Researcher: The target is the UPF0122 protein GX044_04745 from Bacillota: MLDQLNRVNLLYDIYGPLLTGRQQEVLRLYFSDNLSLGEIAAEYGISRQAVHDLIRRAVAAMEALESKLGLYSRFQYQQERLMEADQILSRPVLQEEDLARLRQLVRELRLKNEQ

The starting design is a 94-residue minibinder: SSVIRGLRMAQIMILSPDISPSAKEAILRVMDVLASGRPSEEAREEARRIIESGDLSEEQRERLRAMAELRSEAVERGELEAIKESRRKIYDDL

How does it sit?

Modeller: Mainly on its first helix. Binder M9 and I12 cover a greasy patch formed by target Y30, F31, I55 and V59. Binder helix 4 leans on target M1, L2 and L5, and in helix 5, D93 forms a salt bridge with target R48. All structures here, and all verdicts on binding, are computed rather than measured.

Researcher: Binder R8 lies against target Y30, F31 and N34 and hydrogen-bonds to the backbone of Y30 and L35. Does R8Q increase binding, decrease it or leave it unchanged?

Modeller: Predicted binding increases, so we keep it. Q8 holds on to target Y30, gives up L35, and hydrogen-bonds to N34 and the F31 backbone. A shorter, neutral amide probably fits these nearby polar groups better.

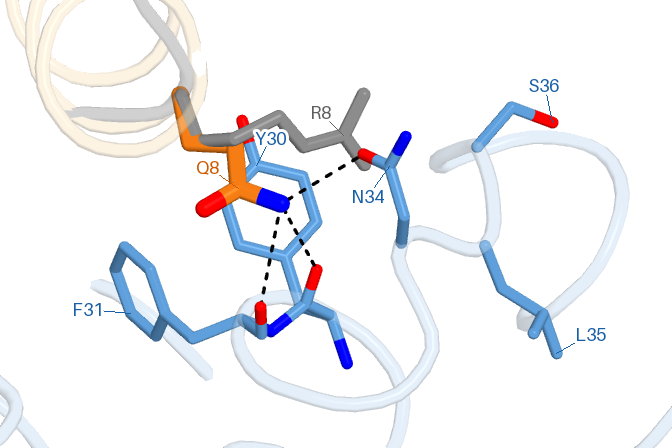
R8Q beside target Y30, F31 and N34, with the old side chain gray, the new one orange and target residues blue. Each close-up shows one of several predicted models, with close polar atoms joined by dashes; a bond that most other predictions lack is treated as absent in the text.

Researcher: Neither binder M31, in helix 2, nor E69, in helix 4, now touches the target steadily. Hypothetically, would M31I/E69R leave the binder worse at holding the target, or better?

Modeller: Better, by prediction, and both swaps carry forward. Neither new residue makes a steady contact, so the interface doesn't explain the gain or say which swap matters.

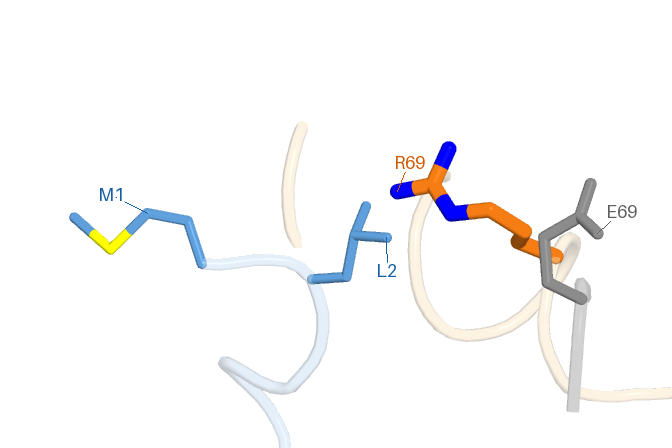
E69R near target M1 and L2.

Researcher: Binder M9 rests on target F31. With M9F, does the binder become less sticky?

Modeller: Yes, it is predicted to be less sticky, so M9 stays. F9 keeps target F31 and adds V8, while binder S2 loses a hydrogen bond to target D3. The rigid ring may fit awkwardly with its current neighbours.

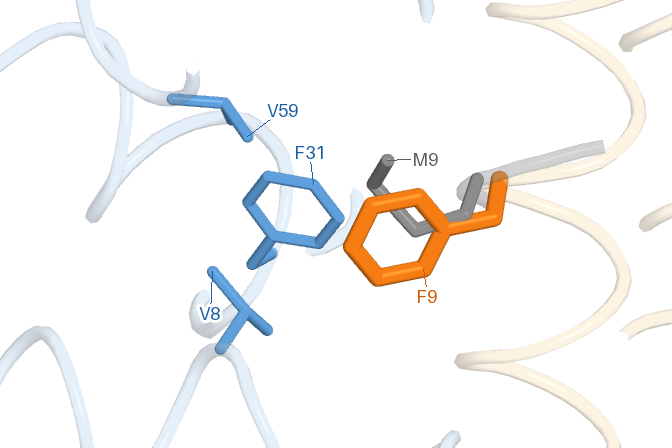
M9F among target V8, F31 and V59.

Researcher: Binder G6 grazes target L5, while loop residue G54 and helix 5's E85 have no steady partner. Should G6Q/G54A/E85V go into affinity maturation?

Modeller: Not as a set, since it lowers predicted binding. Q6 hydrogen-bonds to the target L5 backbone, and the other two make no steady contact. Binder L70 replaces M67 against target L5, but no single swap can be blamed.

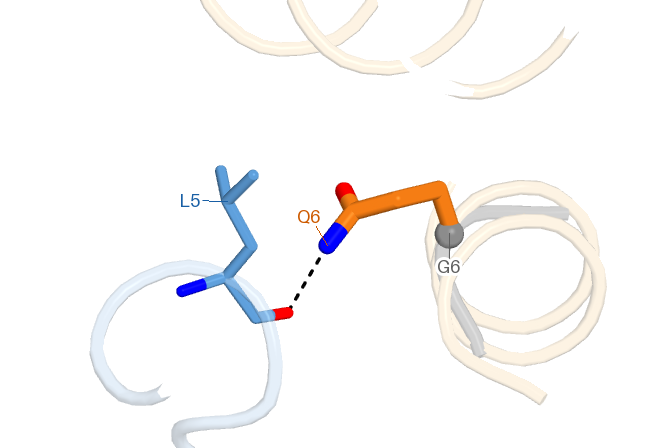
G6Q beside target L5.

Researcher: Binder I12 nestles among target Y30, H52, I55 and R56, and the terminal L94 has no steady contact. True or false: I12T/L94Y binds less tightly than the best design so far.

Modeller: True, far less tightly in the prediction, and we drop it. No reliable binding arrangement emerges. Small, polar threonine plausibly suits that greasy site poorly, though L94Y may contribute.

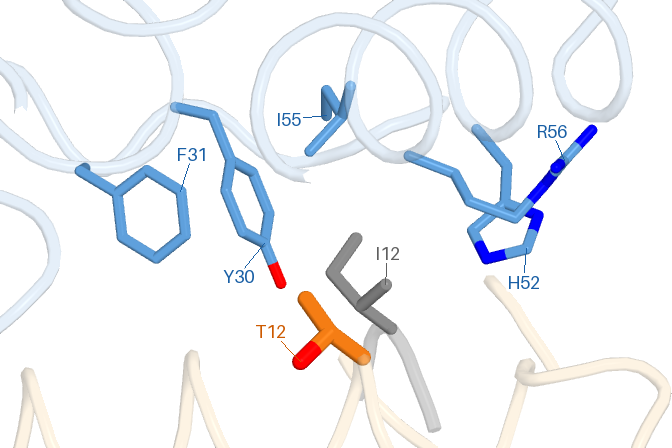
I12T among target Y30, H52, I55 and R56.

Researcher: How would you classify M9F/I12F/S86V? Binder M9 and I12 sit on that same patch, and S86, in helix 5, has no steady partner.

Modeller: As a large decrease in computed binding, so it is set aside. F9 touches target V8 and F31. F12 retains target H52, I55 and R56, but loses Y30 and the hydrogen bond to H52. The rings may be crowded in this pose, or V86 may interfere indirectly.

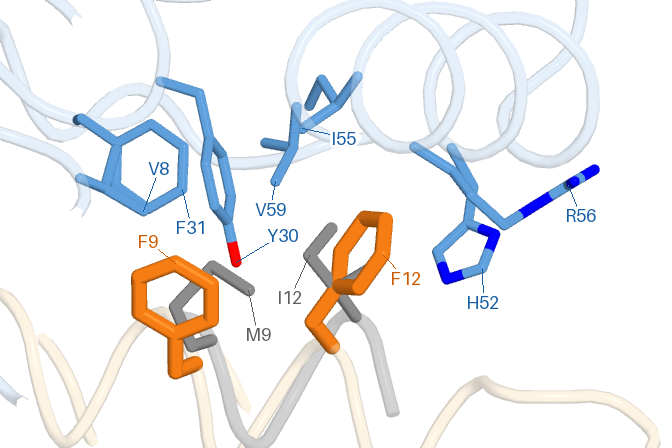
M9F and I12F near target V8, F31, H52, I55 and R56.

Researcher: Would G6Q/M9F/I12F be better or worse? It replaces the glycine skimming target L5 and both of those patch residues.

Modeller: Predicted to be better, making it the best design so far. The binder shifts position. Q6 lies along target L5, N6 and N9, and F9 meets V8 and F31. F12 keeps all of I12's partners and adds target L37. Each swap has already appeared in a losing design, so they probably work together, with Q6 perhaps favoring a pose that accommodates both rings.

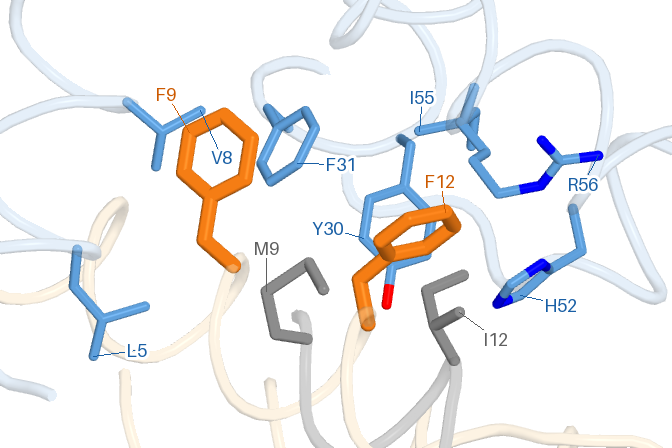
M9F and I12F near target V8, Y30, F31, H52 and I55.

Researcher: Binder R5 now hydrogen-bonds to target N9, touches Y12 and F31, and pairs with D13. Binder L70 touches target L2, and K89 lies along target Y30 and N34 to S36. Is R5A/L70F/K89P less sticky?

Modeller: Yes, much less by prediction, and it is not kept. The complex has no dependable pose. Alanine cannot supply arginine's charge or hydrogen bonds, and proline may disrupt helix 5, but the effects can't be separated.

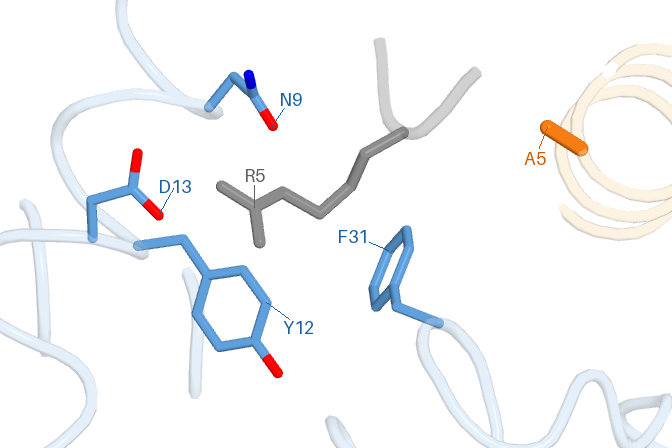
R5A near target N9, Y12, D13 and F31.

Researcher: Binder D32, in helix 2, and P39, in a loop, lack steady contacts, and E85 just brushes target N34. Should D32E/P39S/E85V advance?

Modeller: No, predicted binding falls sharply, and the binder's placement becomes uncertain. So little contact is at stake that the interface offers no explanation.

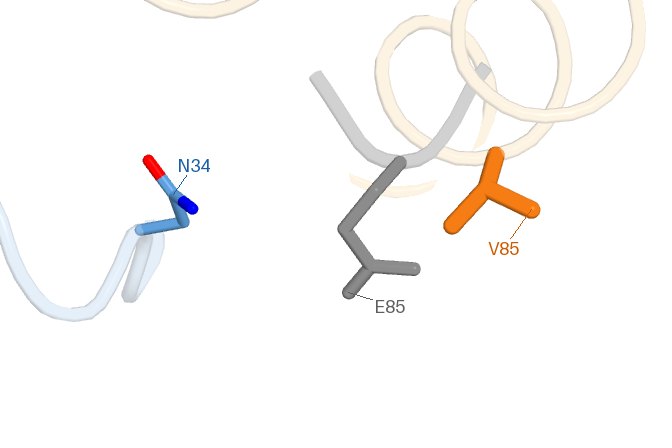
E85V beside target N34.

Researcher: Binder Q6 touches target L5, N6 and N9, and F9 touches target V8 and F31. True or false: Q6R/F9L binds less tightly.

Modeller: False; modelled binding is roughly equal, so Q6 and F9 stay. R6 keeps the same partners and hydrogen-bonds to target N6, while L9 keeps V8 and F31 and adds N9. Apparently another long polar residue and another hydrophobic one can do these jobs, at least as a pair.

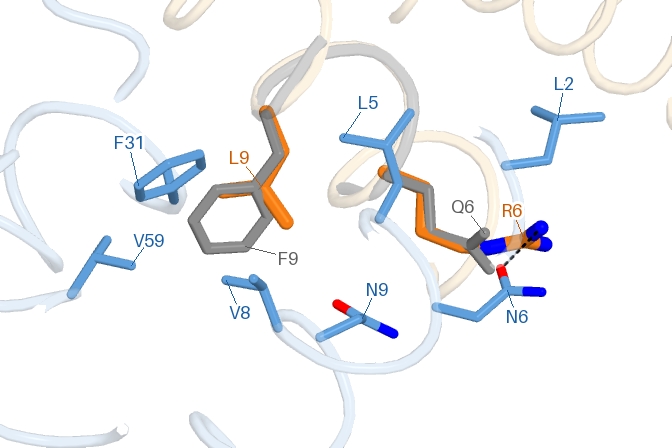
Q6R and F9L near target L5, N6, V8, N9 and F31.

Researcher: Binder D18, in a loop, and E46, in helix 3, both sit clear of the target. What is the effect of D18E/E46A?

Modeller: A large predicted decrease, with no trustworthy pose, so we leave it. The contacts give no reason.

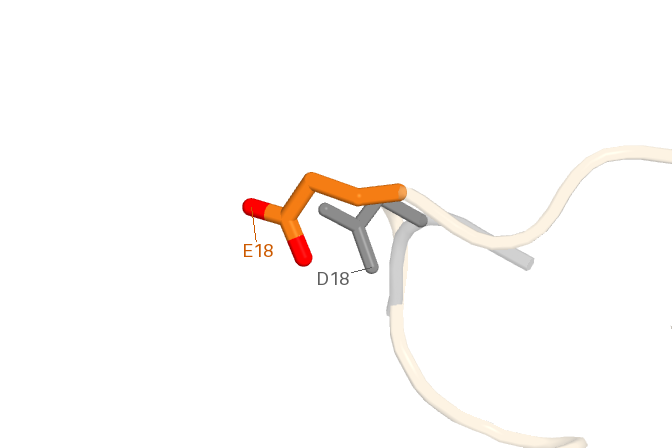
D18E, with no target residue close enough to draw.

Researcher: Would D32E alone, at that helix 2 position away from the target, be better or worse?

Modeller: Far worse in the prediction, so D32 stays. Again the binder finds no convincing placement. This swap could be enough to account for the D32E/P39S/E85V result, though the contacts don't show why a slightly longer acid matters.

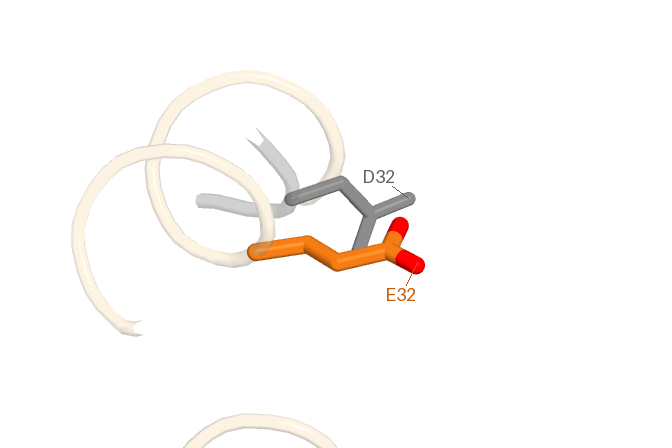
D32E, with no target residue near enough to show.

Researcher: Binder Q6 lines target L5, N6 and N9, and L70 meets target L2. Does Q6L/L70V make it less sticky?

Modeller: Yes, predicted stickiness drops steeply, and the pair is rejected. No clear pose remains. Leucine may be a poor neighbour for the target's asparagines, and the shorter valine may not reach L2. Either could be responsible.

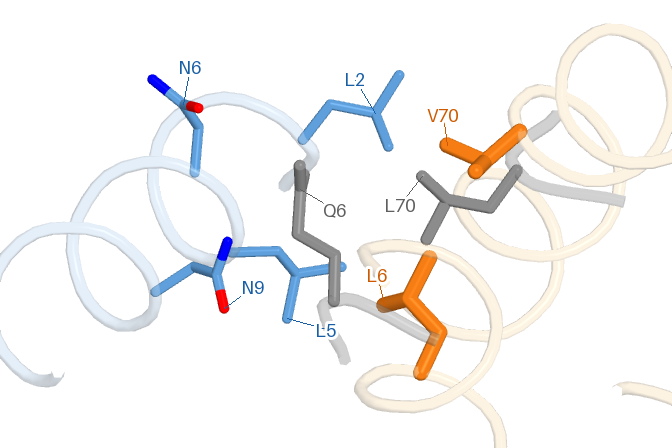
Q6L and L70V near target L2, L5, N6 and N9.

Researcher: Binder G54 sits in a loop with no steady target contact. Should G54A go forward by itself?

Modeller: No, it badly undermines computed binding and leaves the pose unresolved. Glycine may allow a backbone turn that alanine strains, but that is an inference the contacts can't confirm.

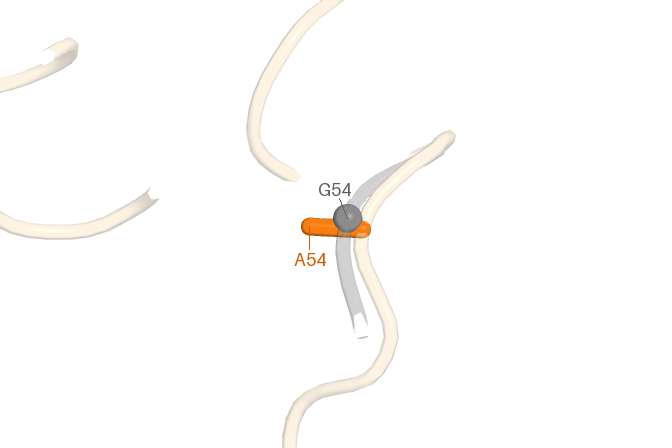
G54A, with no target residue within drawing range.

Researcher: True or false: Q6S, replacing the glutamine along target L5, N6 and N9, binds less tightly.

Modeller: True, and the predicted loss is large, so Q6 stays. S6 reaches only target L5, and the binder shifts. Binder Q8 regains target Y30, but S2 loses its hydrogen bond to target N9, and R5 loses target Y12 and the N9 backbone. Serine seems too short to brace this pose.

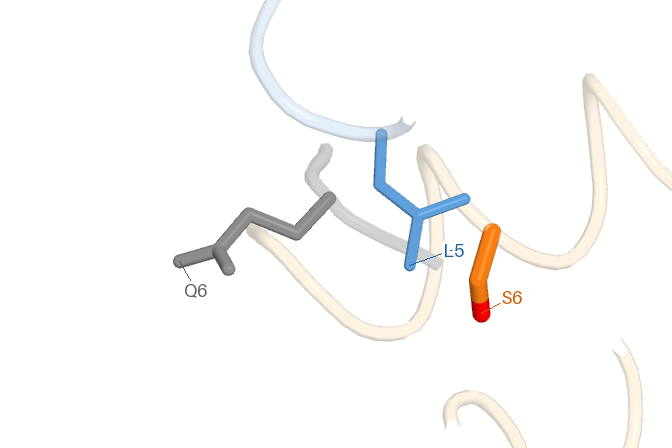
Q6S beside target L5.

Researcher: Binder F9 touches target V8 and F31. Binder D93 pairs with target R48 and hydrogen-bonds to the backbone of L37 and G38. How would you classify F9H/D93P?

Modeller: Predicted binding decreases greatly, with no credible pose, and neither swap is kept. Histidine brings polarity to a greasy spot, and proline removes the acidic anchor, so both are plausible causes.

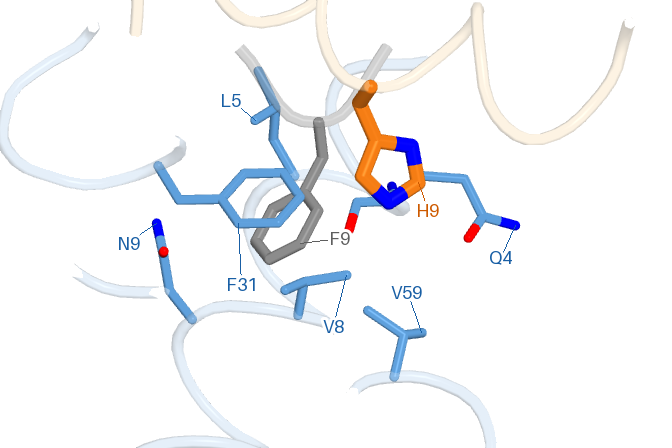
F9H among target V8, F31 and V59.

Researcher: Which design is best overall?

Modeller: The one carrying G6Q/R8Q/M9F/I12F/M31I/E69R. It has a confidently modelled interface and is predicted to bind far better than the start.

Its sequence is: SSVIRQLQFAQFMILSPDISPSAKEAILRVIDVLASGRPSEEAREEARRIIESGDLSEEQRERLRAMARLRSEAVERGELEAIKESRRKIYDDL

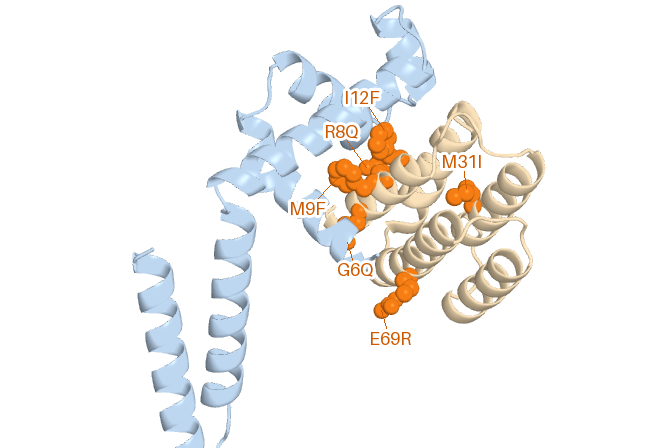
The final complex, with the target pale blue, the binder pale orange and side chains that differ from the start as orange spheres.

Researcher: What does this target want from a binder?

Modeller: The predictions favor hydrophobic residues at binder positions 9 and 12, the first against target V8 and F31, the second among target Y30, L37, H52, I55 and R56. Paired phenylalanines succeed here alongside a long polar residue at binder position 6, spanning target L5, N6 and N9. Glutamine suits position 8, beside target F31 and N34.

Around that core, binder R5 pairs with target D13, D93 pairs with target R48, K89 lies along target N34 to S36, and helix 4 covers target M1 and L2. These look worth preserving, although none of those roles is tested in isolation.

The predictions disfavor serine at binder position 6 and, less certainly, polar residues at 9 or 12 and prolines in helix 5. Avoid assuming that distant positions are free to change, since D32E and G54A each sharply lower predicted binding alone.